Scientist: Which surface of the target does this nanobody cover? The target is an LppA-like lipoprotein from Saccharothrix.

Target: MLGVSLLIGLHAAWTEDDDPVPPTRAEAEAVLDETVRYARSGAYTLLCEAIADADATCRNLVESARQSGWAPTQDRPEVVGVRRSGLSTVLELRGTRTDGSTFTSDFAVVRDHRGLRGSTPIYWSGVTIVS

Starting nanobody, numbered sequentially along the chain: QVQLQESGGGLVQAGGSLRLSCAGSGRTSSTSILAWFRQAPGKEREFVSSIKLSDGDTVYRDSVKGRFTIARDNAANAVYLQMNSLKPEDTAVYYCAALNRLDYKLYWGQGTQVTVSS

Here is the predicted structure of the unmutated complex.
């Protein structure tokens, strides 16, 4: 084992398994729950800032959904499946929009240096993840 | 931790105006967005307006666009909501909220009652 200076460096690398662990289903569902709280209140800009791993992409999805006349209902969408996609945990969602249309979407949650983040948090937009 | 204190609520006749204020204290430097929400009796708390502190970008709920204006007061470390052309449907408890950019959580004020009589 190297000296104290390297041990301090290894203390920073104490988390030295740098491979991130995908979020558990419970962790992904907790992110979904927080996302639903923002969506229920109509606070979409806050949703993107608080939840999304990429704010600009999130805001674009919000605008696209708005231009389509799509808004989420007060209901939590149904989780109909769970899968892993790379380092993401993906909740497969099904639900209904306020205009009566239905959606299926992939709600992907990742872990990064900021904590748990949503990659596709605008679940009423109907985004699905390929690959 | 930021602490938020709303003021300016009250009773006003339809068509009137009110100005709500939200003063921040404590850890205000980590706030990224200041927002107003409202909650009418028996209804879900709903978004009204927000301002992003870094660039001044504002967002409004559709039903208040053109009637409400959010603005910050840099000298007072505060944000206000100017509410014009008030309607009975605007009756609610109004809450100030701050989004913290470090932990990504909303921090809430205590609320101020706005009542718009017909």
């Amino acid at each position: 084992m190297l000296g104290v200076s390297l041990l301090i460096g290894l203390h920073a690398a104490w988390t030295e398994d740098d491979d991130p662990v995908p979020p558990t289903r419970a962790e992904a569902e907790a992110v979904l729950d927080e996302t639903v709280r923002y969506a229920r209140s109509g606070a979409y800009t806050l949703l993107c800032e608080a939840i999304a791993d990429a704010d600009a992409t999130c805001r674009n999805l919000v605008e696209s959904a708005r231009q389509s006349g799509w808004a989420p209902t007060q209901d939590r969408p149904e989780v109909v499946g769970v899968r892993r996609s790379g380092l993401s945990t993906v909740l497969e969602l099904r639900g209904t929009r306020t205009d009566g249309s239905t959606f299926t979407s992939d709600f992907a949650v990742v872990r990064d240096h900021r904590g748990l983040r949503g990659s596709t948090p605008i679940y009423w937009s109907g985004v699905t993840i390929v690959s | 931790q930021v602490q938020l204190q709303e003021s300016g609520g009250g009773l006003v006749q339809a068509g009137g105006s009110l100005r709500l204020s939200c003063a921040g204290s404590g850890r205000t430097s980590s706030t990224s967005i200041l927002a107003w929400f409202r909650q009418a009796p028996g209804k879900e708390r709903e978004f009204v307006s927000s301002i992003k502190l870094s660039d001044g970008d504002t967002v409004y709920r559709d039903s208040v666009k053109g009637r409400f204006t959010i603005a910050r007061d840099n000298a007072a470390n505060a944000v206000y909501l100017q509410m014009n052309s008030l309607k009975p449907e605007d009756t609610a408890v109004y809450y100030c909220a701050a989004l913290n950019r470090l932990d990504y959580k909303l921090y809430w004020g205590q609320g101020t009652q706005v009542t718009v009589s017909s």

Colleague: A mostly helical patch around the target's Leu46, Glu49 and Ala50, with Tyr38, Arg114 and Arg117 nearby. The binder meets it with its CDR loops and framework residues Phe37 and Phe47. These structures are modelled, so every binding effect is a prediction, not a measurement.

Scientist: Each variant builds on the best design so far, the parent. How would you classify D57N with Y104L?

Colleague: Strongly affinity-reducing, by prediction. In the parent, the binder's Asp57 in CDR2 grazes target Arg59, and its Tyr104 in CDR3 rests against target Ala50, Arg114 and Arg117. Removing a charge and a ring may cost both contacts, but the variant has no reliable pose to inspect.

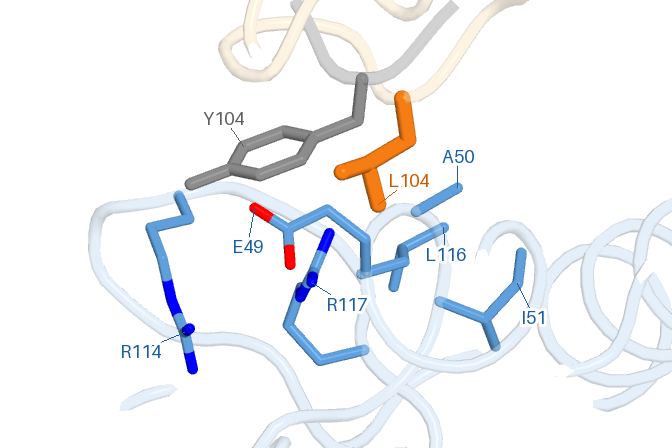
Y104L overlaid on the parent's pose, with the old side chain gray, the new one orange, and target residues including Ala50, Arg114 and Arg117 blue. Only one of the repeated predictions is pictured each time, with dashes for its possible hydrogen bonds; the text counts only contacts that most of the models share.

Scientist: Does D57G with Y104F make it bind better?

Colleague: No, predicted binding is far worse. Phe104 keeps the tyrosine's partners, while Gly57 makes no lasting contact. The missing negative charge near target Arg59 could matter, as could the lost hydroxyl or glycine's flexibility.

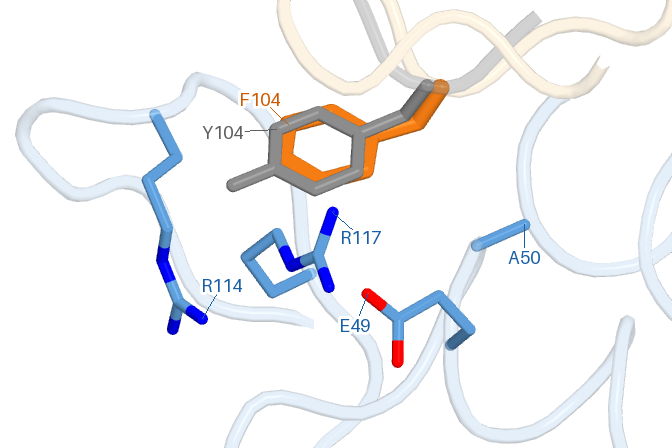
Y104F beside target Ala50, Arg114 and Arg117.

Scientist: Does S32N with D57L outperform the parent?

Colleague: No, it is predicted to underperform badly. The binder's Ser32, in CDR1, only brushes target Glu49, and leucine at 57 cannot pair with target Arg59's charge. No dependable pose emerges, so the cause stays open.

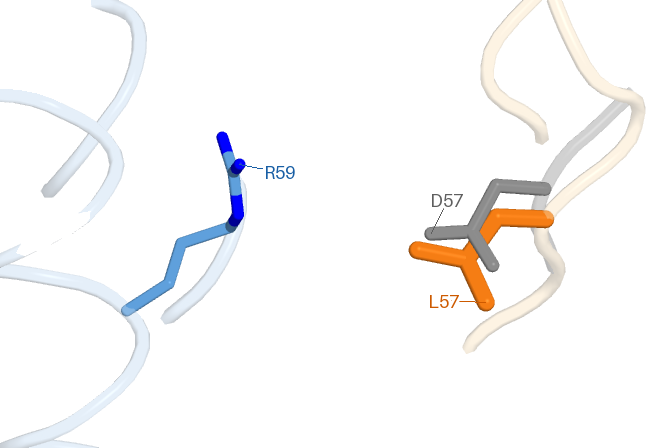
D57L near target Arg59.

Scientist: Does S32Y with L99V do anything to binding?

Colleague: Yes, it weakens it greatly in the model, and the binder docks differently. Leu99 in CDR3 lay against target Leu46, Glu49 and Ala50; the shorter valine holds no steady contact. Tyr32 now hydrogen-bonds to the backbone of target Asp106 and touches target Ser125, which apparently doesn't compensate.

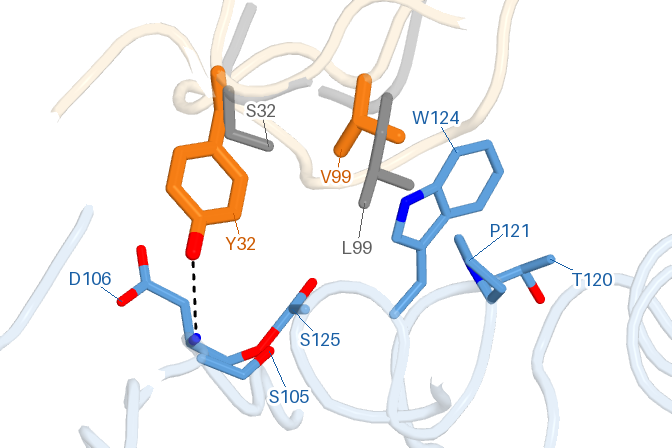
L99V and S32Y, with the parent overlaid on the new pose, near target Asp106, Trp124 and Ser125.

Scientist: Tell me what D57Q with Y104F does to affinity.

Colleague: It lowers predicted affinity sharply. Phe104 again keeps the ring's contacts, and Gln57 finds no stable partner. Every replacement of Asp57 so far removes its charge, which suggests it matters, though each comes with a second change.

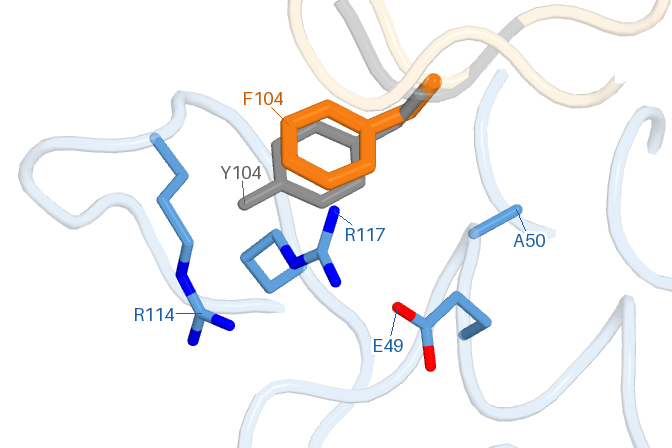
Y104F with target Glu49, Ala50, Arg114 and Arg117.

Scientist: What's your verdict on Y104E with L106M?

Colleague: Very unfavourable; expected binding falls steeply. Glutamate might seem suited to the target's arginines, but it sacrifices the ring lying on Ala50 and sits near acidic Glu49. Methionine replaces the CDR3 leucine that meets target Tyr38. Without a trustworthy pose, those are only possible causes.

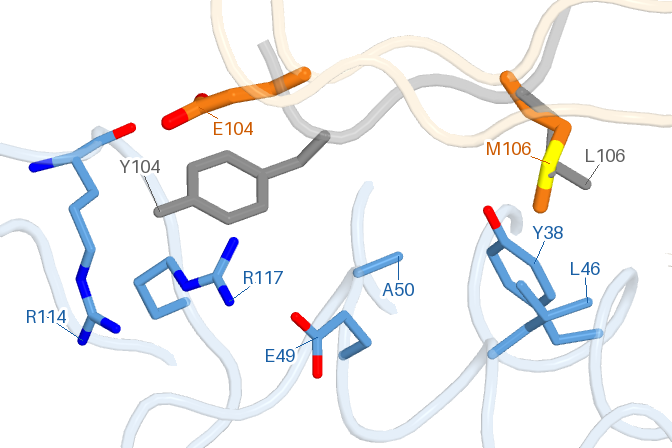
Y104E and L106M overlaid on the parent's pose, near target Tyr38, Glu49, Ala50, Arg114 and Arg117.

Scientist: Where would you class I33Y with Y104E?

Colleague: As heavily affinity-reducing in the prediction. The binder's Ile33, in CDR1, nestles against target Leu46 and Glu49. Tyrosine could crowd that spot, but the pose is unresolved, and Glu104 also appears in the previous variant.

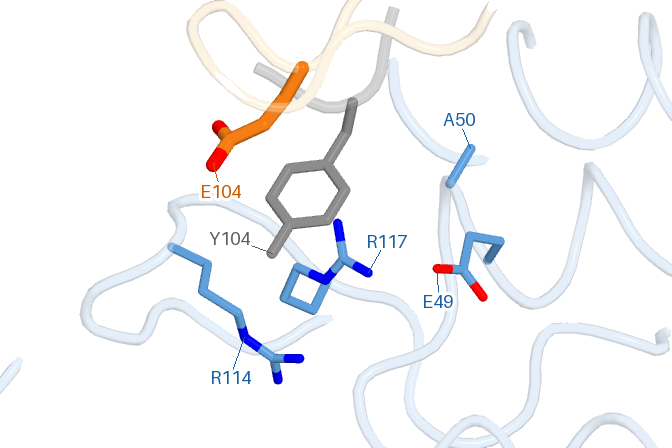
Y104E overlaid on the parent's pose, beside target Ala50, Arg114 and Arg117.

Scientist: Is binding any better with K52P and Y104F?

Colleague: No, computed binding is much worse. Proline removes the salt bridge from Lys52 in CDR2 to target Glu49 and may distort the loop. The model settles on no clear pose, and Phe104 may share the blame.

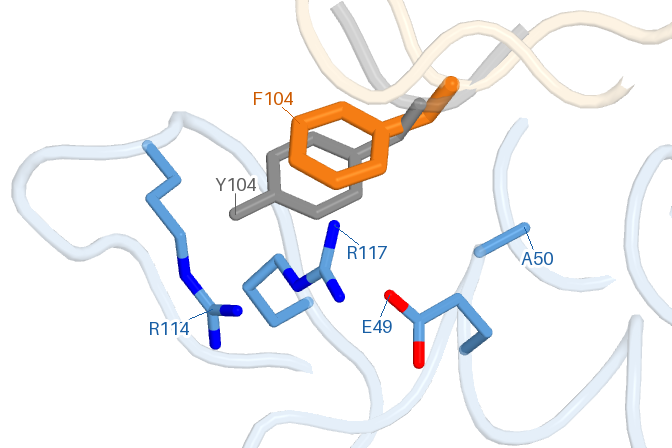
Y104F shown against target Glu49, Ala50, Arg114 and Arg117.

Scientist: Does I33V with T58P beat the parent?

Colleague: No, it is predicted to fall far behind, with no convincing pose. Valine offers target Leu46 and Glu49 one carbon less. The binder's Thr58 has no steady target contact, so any harm from proline would probably come through the shape of CDR2.

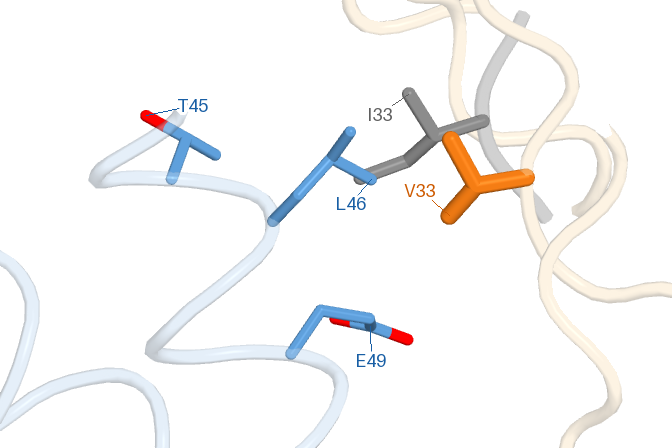
I33V beside target Thr45, Leu46 and Glu49.

Scientist: Do V59T and Y104I affect binding at all?

Colleague: Yes, they strengthen predicted binding. Thr59 in CDR2 sits on target Thr45, as valine did. Ile104 leaves the tyrosine's partners for target Val31, Glu34 and Ile51, and makes a backbone hydrogen bond with Tyr38. The binder's Leu102 now reaches target Arg114, and its Lys105 meets target Glu34.

CDR3 seems to reseat, with the branched side chain finding a more hydrophobic home. Leucine at 104 accompanied a large loss, though paired with D57N, so neither result isolates this position. Both changes go into the new parent.

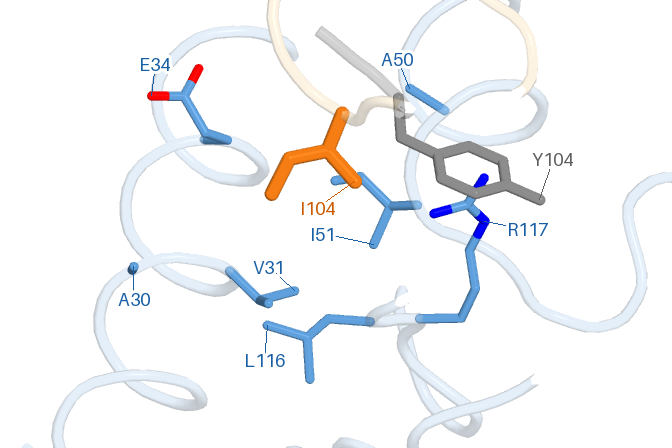
Y104I, with the previous binder overlaid on the new pose, among target Val31, Glu34, Ala50, Ile51 and Arg117.

Scientist: What do L102N and D103E do to affinity?

Colleague: They raise it, as modelled. Asn102 stays against target Arg114, while Glu103 skims target Ala50 and loses aspartate's faint touch on Arg117. A polar residue may suit the arginine better than leucine, but the contacts don't explain the gain. Both CDR3 changes carry forward.

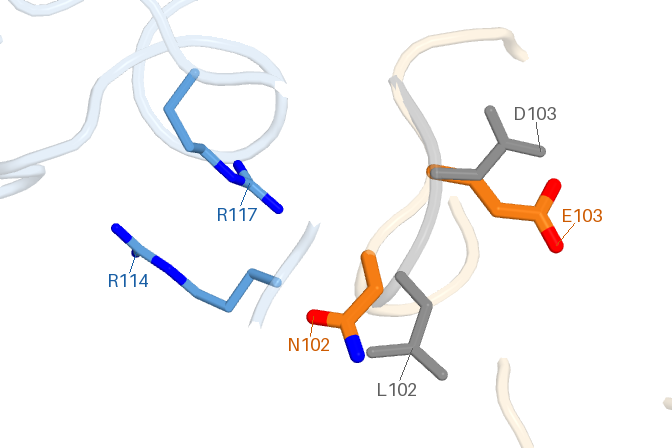
L102N and D103E near target Arg114 and Arg117.

Scientist: How do you judge N102Y with K105Y?

Colleague: Very unfavourable; predicted binding drops a long way. Bulky rings replace the residues touching target Arg114 and Glu34, and the positive charge beside Glu34 disappears. That could unsettle CDR3, but no pose is firm enough to show it.

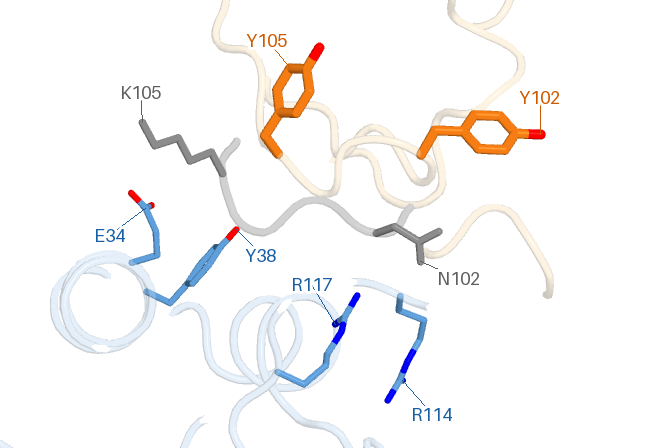
K105Y and N102Y overlaid on the parent's pose, near target Glu34, Tyr38, Arg114 and Arg117.

Scientist: How would you classify I33F with N102Y?

Colleague: Neutral, by prediction. Phe33 keeps target Leu46 and Glu49 and adds Thr45, while Tyr102 stays on Arg114. The binder's Ser50 gains target Leu46 as its Leu99 loses it, and its Arg101 makes a backbone hydrogen bond with target Arg117.

These shifts appear to cancel, so the parent stays. Tyr102 is tolerated here, which casts suspicion on K105Y in the previous variant.

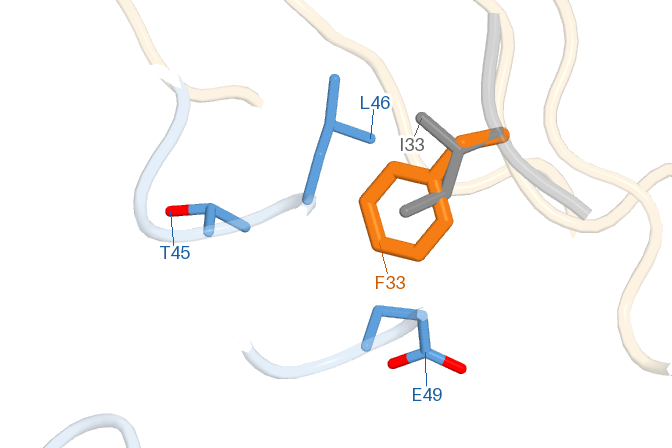
I33F beside target Thr45, Leu46 and Glu49.

Scientist: Does I33N with I104K improve binding?

Colleague: No, modelled binding is worse. Asn33 keeps target Leu46 but loses Glu49. Lys104 retains the backbone bond with target Tyr38, but trades Glu34 and Ile51 for Ala50 and Leu116, hydrogen-bonding to the latter's backbone. Its charge lands near target Arg117, where repulsion is likely. The binder's Leu99 also slips off Leu46, and its Asn102 and Lys105 lose their partners.

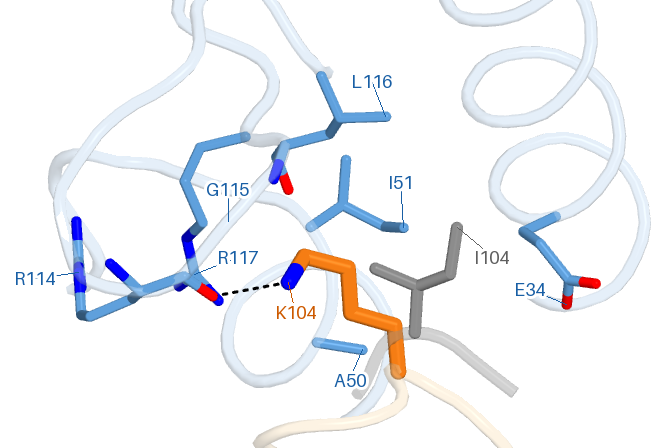
I104K among target Glu34, Ala50, Ile51, Leu116 and Arg117.

Scientist: Does L99Y with K105R outperform the parent?

Colleague: No, it is expected to underperform by a wide margin. Tyrosine may be too large for Leu99's place against target Leu46, Glu49 and Ala50. Arginine preserves the charge near target Glu34 but changes the shape. The pose is too uncertain to separate them.

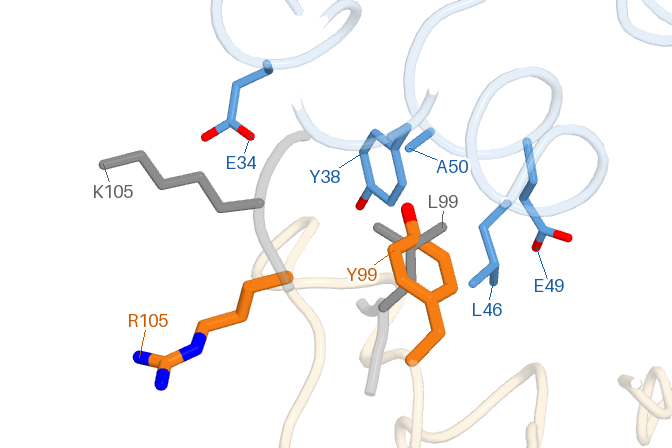
L99Y and K105R overlaid on the parent's pose, near target Glu34, Leu46, Glu49 and Ala50.

Scientist: Which design comes out best overall?

Colleague: The one carrying V59T, L102N, D103E and Y104I: QVQLQESGGGLVQAGGSLRLSCAGSGRTSSTSILAWFRQAPGKEREFVSSIKLSDGDTTYRDSVKGRFTIARDNAANAVYLQMNSLKPEDTAVYYCAALNRNEIKLYWGQGTQVTVSS

It is predicted to bind far better than the start, with a confidently modelled interface.

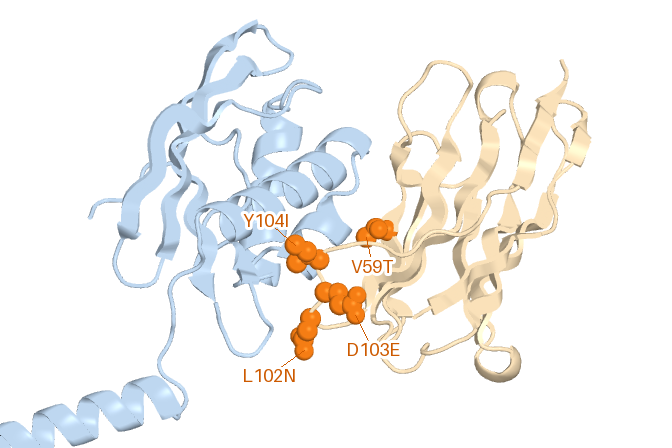
The final complex, with the target pale blue, the binder pale orange, and side chains that differ from the start as orange spheres.

Scientist: So what does this target want from a binder?

Colleague: The predictions favor a hydrophobic core around target Leu46, made by the binder's Ile33, Phe37, Phe47 and Leu99, with Phe47 also bonding backbone to backbone with target Ser41. Around it they favor complementary charges: binder Glu44, Lys52 and Asp57 form salt bridges with target Arg40, Glu49 and Arg59, respectively.

In CDR3 they favor branched, nonpolar Ile104 against target Ile51 and Glu34, Lys105 beside Glu34, and Leu106 on Tyr38. Position 102, against target Arg114, appears more tolerant, and Thr59 covers target Thr45.

They argue against either charge at 104, removing Asp57's charge, prolines in CDR2, resizing Leu99, shrinking Ile33 and replacing Lys105. Every variant pairs two changes, so each of those cautions is an inference.